Researcher: The target is a DinB family protein from Weeksellaceae: MNYQILRTIIDTELKRFEIISEDEWVYKASPEKWSRKEILGHLCDSAFTNIRRFVVTQYKENENIVYDQDEWVKAQNYQNIPAAEVINLWKDCSHCRKYAR

The starting design is an 83-residue minibinder: HTELEAVVLALIDTPSDEEDQRRRDRAFAKYFRRFPRSLDEAEMAFLLLDLIDIKAVLSGDPDSSAEEVRKEKREILREILRR

Modelled complex:
């Protein structure tokens, strides 16, 4: 019951990404701030790093896996990727982190 | 909610000190050593993390740093887990 309710809420909230226009995805309040698309891209980077942590900690102890989050978003260039593709990337990262043991 | 909250916090946060690192390691051991046997709590933690991510994007108040995003995610978690 709680799982199915939470699942339903997730599906409902995720559909709201479809209402956001591309202009709204890429809007930046200033050059040094992240757009909504860059926030979503950062969440992909975070999920990927968590997958790496899950794998590495199975065979190494005391490994501290960190990365420069601002530089990763910059290098990934999410602003020039269609929002639908960044959304699909996030969905795949979300799936993979659940199964990365 | 104390154990579930600790696991979700560990998934959101990079450790900032030795106590945070031990808290994250305990949460990982609890949920990932039990994989694939019983995943109910692990599934709930990941579903919560998914919802937190979605809400952080929808909030419409982007800040320019990872730390500000993490602060927002922690506030969203608290809101979801309200008593």
């Amino acid at each position: 019951m709680n799982y199915q309710i939470l699942r339903t809420i997730i599906d409902t909230e995720l559909k709201r990404f479809e209402i956001i226009s591309e202009d709204e995805w890429v809007y930046k309040a200033s050059p040094e701030k992240w757009s909504r698309k860059e926030i979503l891209g950062h969440l992909c980077d975070s999920a990927f790093t968590n997958i790496r942590r899950f794998v590495v900690t199975q065979y190494k102890e005391n490994e501290n896996i960190v990365y420069d989050q601002d530089e990763w978003v910059k290098a990934q260039n999410y602003q020039n990727i269609p929002a639908a593709e960044v959304i699909n990337l996030w969905k795949d990262c979300s799936h993979c982190r659940k199964y990365a043991r | 909610h104390t154990e579930l909250e600790a696991v979700v916090l560990a998934l959101i946060d990079t450790p900032s000190d030795e106590e945070d690192q031990r808290r994250r390691d305990r949460a990982f051991a609890k949920y990932f050593r039990r994989f694939p046997r019983s995943l109910d709590e692990a599934e709930m933690a990941f579903l919560l993390l998914d919802l937190i991510d979605i809400k952080a994007v929808l909030s419409g108040d982007p800040d320019s740093s990872a730390e500000e995003v993490r602060k927002e995610k922690r506030e969203i978690l608290r809101e979801i887990l309200r008593r």

Where do they meet?

Modeller: Binder helix 3 lies along a mostly helical site, meeting hydrophobic target residues such as L6, I10, F17 and W90, and the basic R97 and K98. Helices 1 and 2 cover target F54, while a loop and helix 4 reach target K33, W34 and Q69. All structures and outcomes here are computed, and none has been tested experimentally.

Researcher: Binder I54 rests against target E13, L14, F17 and W90. What does I54A do?

Modeller: Predicted binding is essentially unchanged, so the starting design remains the current lead. Alanine keeps only F17. A new salt bridge between binder K55 and target E13 may offset the lost packing.

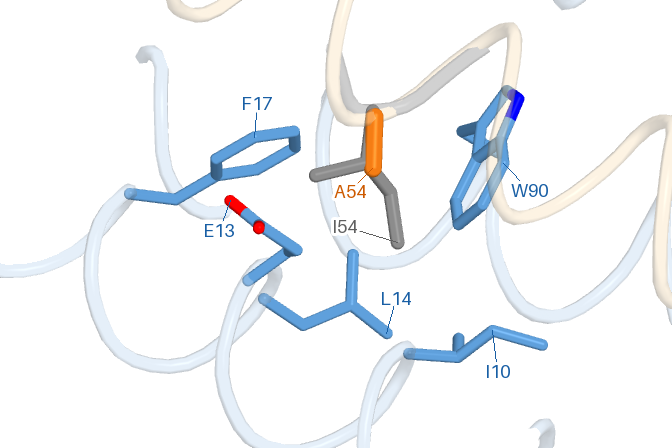
I54A, with the old side chain gray, the new one orange, and target I10, E13, L14, F17 and W90 blue. Each close-up shows one of several predicted models, with close polar atoms joined by dashes; some don't hold up in repeat predictions, and the text doesn't count them.

Researcher: And D25Q, at a helix 2 position with no lasting target contact?

Modeller: This mutant is predicted to bind about as tightly, and is not kept. Glutamine reaches target N62, but that peripheral contact seems to add little.

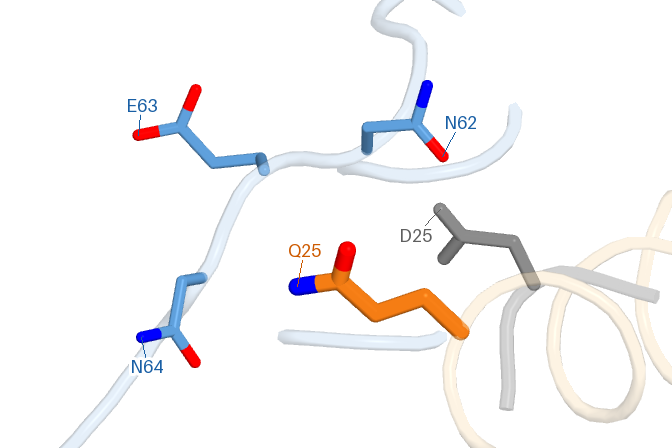
D25Q beside target N62, E63 and N64.

Researcher: What about F46L with K55R? In helix 3, F46 lies against target F54, R97 and K98, while K55 grazes target E13.

Modeller: Predicted binding is reduced. Leucine loses F54 and only brushes the two basic residues, and arginine engages E13 no better than lysine. Losing the broad aromatic ring is the likelier cause, though the changes come together.

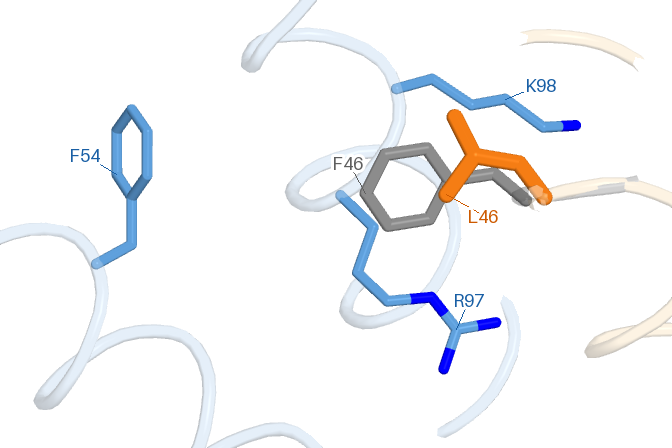
F46L with target F54, R97 and K98.

Researcher: On the same helix, L47 contacts target Y3, L6 and I10, and L48 contacts L6. How does L47I with L48F fare?

Modeller: It is predicted to bind far more weakly. The binder shifts, isoleucine loses Y3, and phenylalanine finds no stable partner. This hydrophobic patch may be sensitive to side-chain shape, but either change could be responsible.

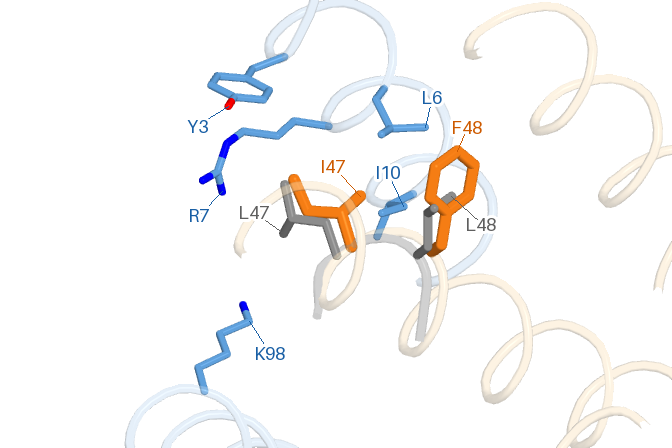
L47I and L48F with target Y3, L6, R7, I10 and K98.

Researcher: Suppose F32D is paired with L49D. F32, in helix 2, touches target F54 and R101, and L49, in helix 3, touches target R97.

Modeller: The pair reduces predicted binding. Neither aspartate holds a target contact, and the binder moves. Although arginine is positive, it also offers a flat face and a hydrocarbon stem, which the original hydrophobic residues probably cover better.

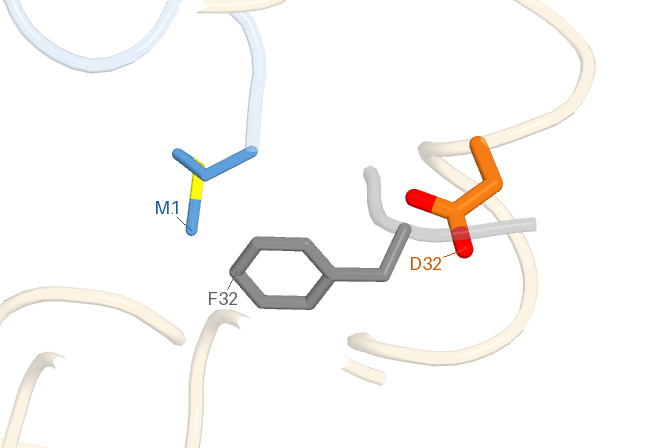
F32D near target M1, with the old binder laid onto the new pose.

Researcher: What happens with L48M and K55A, given L48's contact with target L6 and K55's glancing one with target E13?

Modeller: Predicted binding is greatly reduced. Methionine only skims L6, and alanine has no partner. Elsewhere, binder F32, F46 and L49 lose contacts with target R101, K98 and R97 respectively. The small local differences do not readily explain so large a drop.

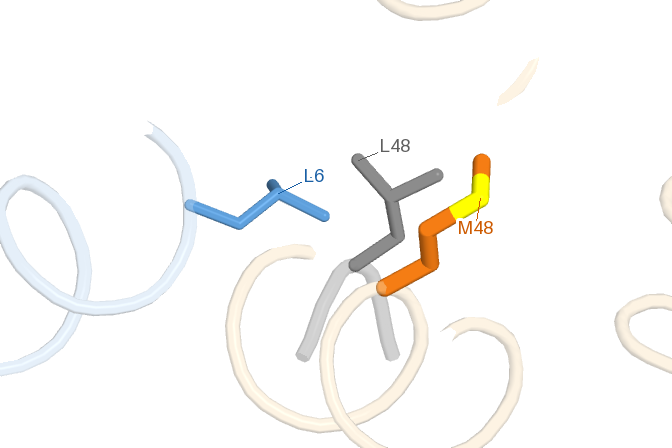
L48M beside target L6.

Researcher: Binder L49 leans on target R97, and P62, in the loop, on target W34 and I39. What of L49F with P62M?

Modeller: That mutant is predicted to bind more weakly. Phenylalanine hardly reaches R97, methionine only brushes target K33 and W34, and binder D53 loses its hydrogen bond to target W90. One or both larger side chains may fit poorly.

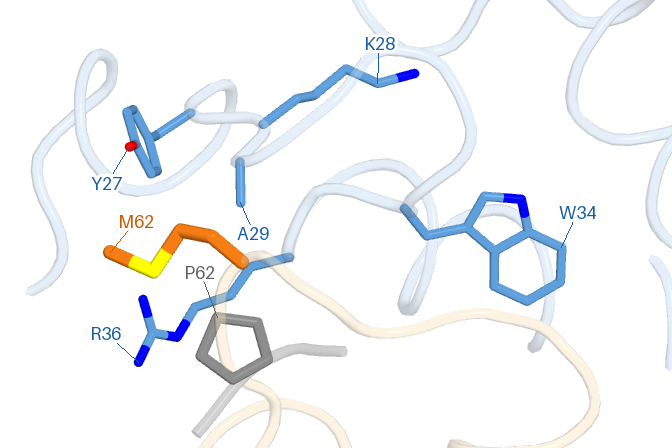
P62M with target Y27, K28, A29, W34 and R36, the old binder overlaid on the new pose.

Researcher: D50, in helix 3, touches target W90, hydrogen-bonds to S94 and forms salt bridges with R97 and K98. How does D50Q compare?

Modeller: Predicted binding is reduced. Glutamine stays against W90 but loses the hydrogen bond and both salt bridges, and the pose shifts. This basic patch appears to favor a negative charge over a neutral amide.

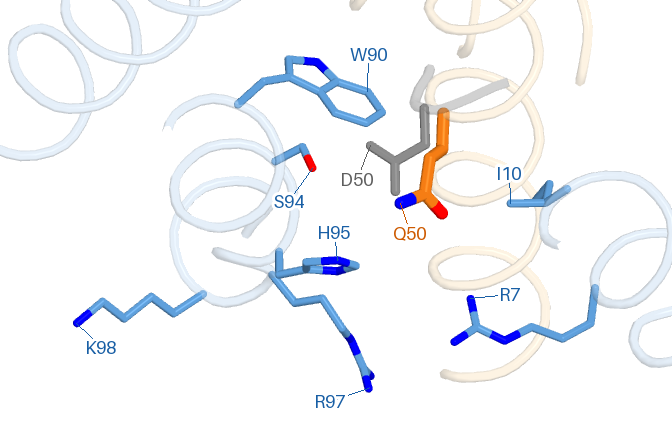
D50Q among target W90, S94, R97 and K98.

Researcher: At the end of helix 3, V57 contacts target F17, W25 and L40, with a backbone hydrogen bond to R36. L58 contacts target R16 and F17. What do V57W and L58V do together?

Modeller: They leave predicted binding about the same, so the starting design is still the current lead. The binder sits differently: tryptophan meets target W34 and I39, while V58 takes over F17, W25 and the R36 bond. That handover may explain the tolerance.

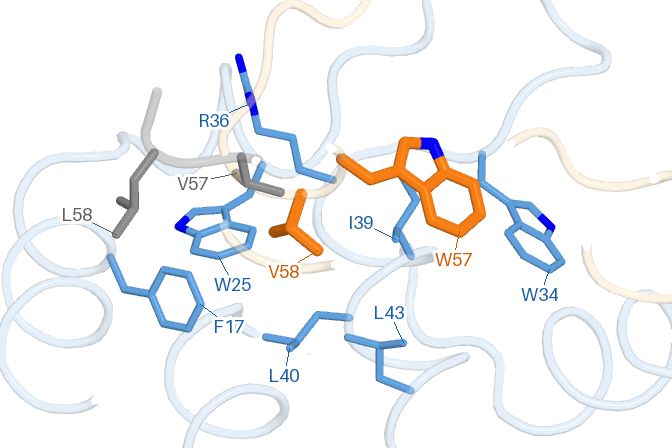
V57W and L58V with target F17, W25, W34, R36 and I39, the old binder overlaid on the new pose.

Researcher: In the binder's loop, D63 lightly touches target K33 and W34. What follows from D63S?

Modeller: Predicted binding is improved, and this mutant becomes the current lead. S63 forms a backbone-to-backbone hydrogen bond with W34, and the backbone of binder A66 gains one to target D70, although binder S64 loses its bond to target E32. Serine probably helps indirectly, by letting the loop settle differently.

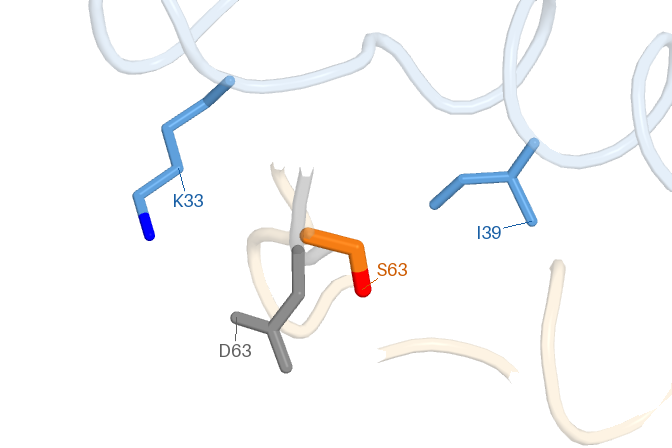
D63S beside target K33 and I39.

Researcher: In that design, A42 in helix 3 touches target R101, and P62 touches target K33. What about A42V with P62A?

Modeller: The mutant is predicted to bind more tightly, so both changes join D63S in the current lead. Each position keeps its partner, while binder F28 gains R101, binder D40 meets target Y3, and binder E43 hydrogen-bonds to Y3. Valine's bulk or a freer loop might adjust the seating, but their effects cannot be separated.

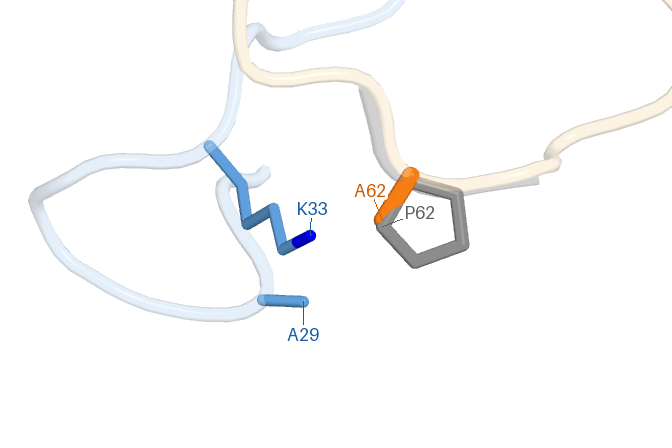
P62A with target A29 and K33.

Researcher: Binder F46 now contacts target F54, R97, K98 and R101. What does F46L do alone?

Modeller: Predicted binding is sharply reduced. Leucine retains only R97, and the binder shifts. Together with the earlier paired change, this suggests that the ring spans a surface leucine cannot cover.

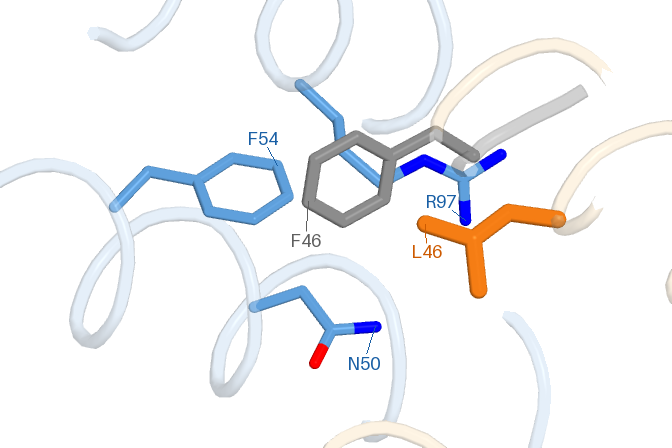
F46L with target N50, F54 and R97, the old binder overlaid on the new pose.

Researcher: A66, in helix 4, sits against target Q69 and has that backbone bond to D70. And A66T?

Modeller: It is predicted to bind much more weakly. Threonine gains a hydrogen bond to Q69, but the D70 bond disappears, as does the one from binder L11's backbone to target N50. A branched side chain may be too bulky for this close approach.

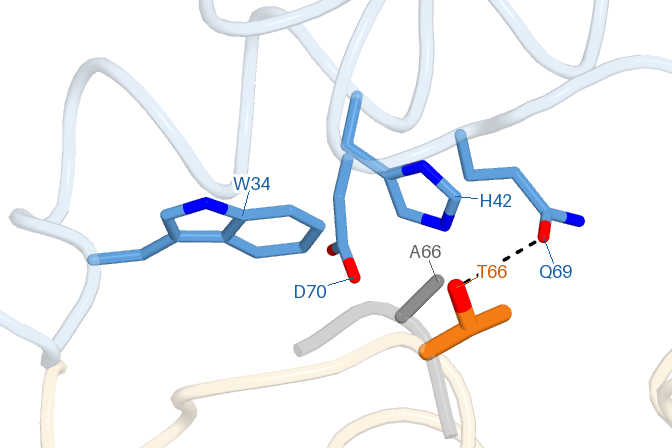
A66T among target W34, H42, Q69 and D70.

Researcher: How about A29R with D50Q? A29, in helix 2, has no regular partner, while D50 currently engages target W90, S94 and R97.

Modeller: Together they reduce predicted binding. Arginine finds no partner either, and glutamine touches target I10 and W90 without the hydrogen bond or salt bridge. That echoes D50Q alone, so the lost charge is a plausible cause.

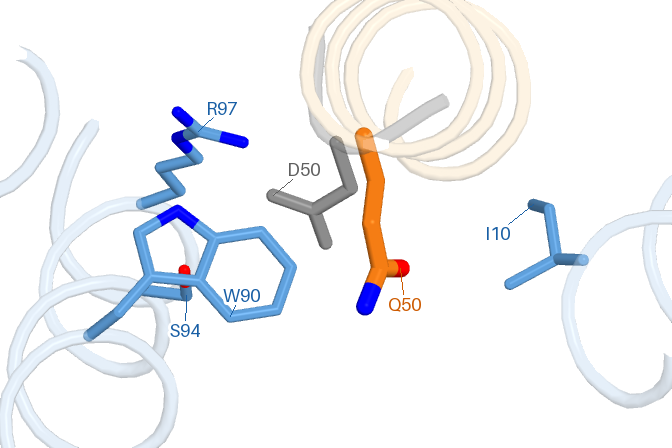
D50Q with target I10, W90, S94 and R97.

Researcher: Binder F32 touches target R101. D53, in helix 3, contacts target L43, hydrogen-bonds to W90 and forms a salt bridge with R97. What comes of F32L with D53N?

Modeller: This pair is predicted to bind more weakly. Leucine loses hold of the target, and asparagine keeps only L43. The missing ring, the missing charge or both could account for it.

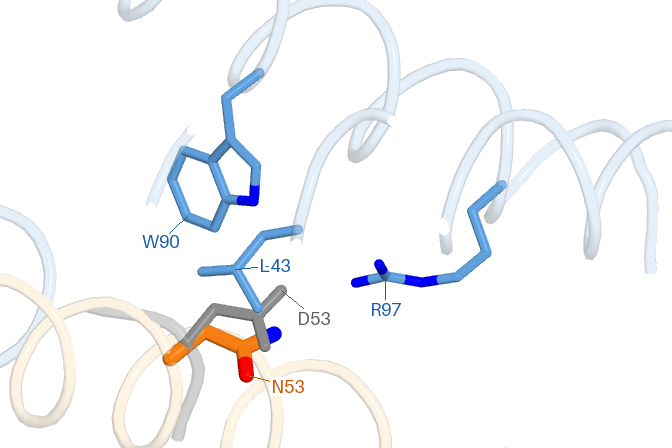
D53N beside target L43, W90 and R97.

Researcher: A27, in helix 2, makes no consistent target contact. What does A27V do?

Modeller: Predicted binding is effectively unchanged, and the current lead stays. Valine also stays clear of the target, which probably explains why it matters little despite some rearranged contacts nearby.

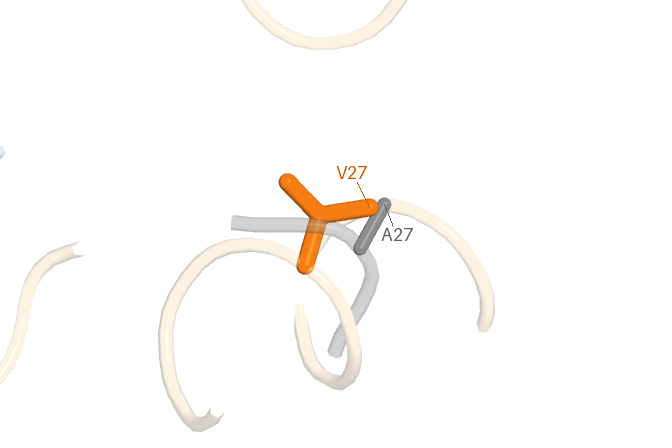
A27V, with no target residue close enough to be drawn.

Researcher: Which design comes out best overall?

Modeller: The one carrying A42V, P62A and D63S, which is predicted to bind more tightly than the start and has a confidently modelled interface: HTELEAVVLALIDTPSDEEDQRRRDRAFAKYFRRFPRSLDEVEMAFLLLDLIDIKAVLSGDASSSAEEVRKEKREILREILRR

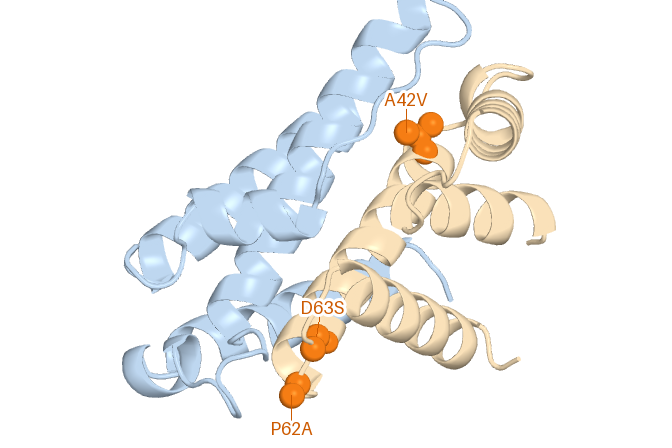
The final complex, with the target pale blue, the binder pale orange and the side chains that differ from the start as orange spheres.

Researcher: What does this target want from a binder?

Modeller: The predictions favor an interface carried by helix 3, with aromatic F46 against target F54 and the nearby basic side chains, and acidic D50 facing target S94 and R97. Paired changes suggest, less firmly, keeping the binder's D53, its leucines at 47, 48 and 49, and F32. They also favor valine at 42 together with alanine at 62.

Near target W34 and D70, the predictions favor backbone hydrogen bonds, with small residues such as serine at binder position 63 and alanine at 66. Positions 25, 27 and 54 tolerate the changes tried, as do 57 and 58 together, in a different pose. The predictions argue against shrinking F46, neutralizing the central aspartates, reshaping the leucines beside target L6, or placing threonine at 66.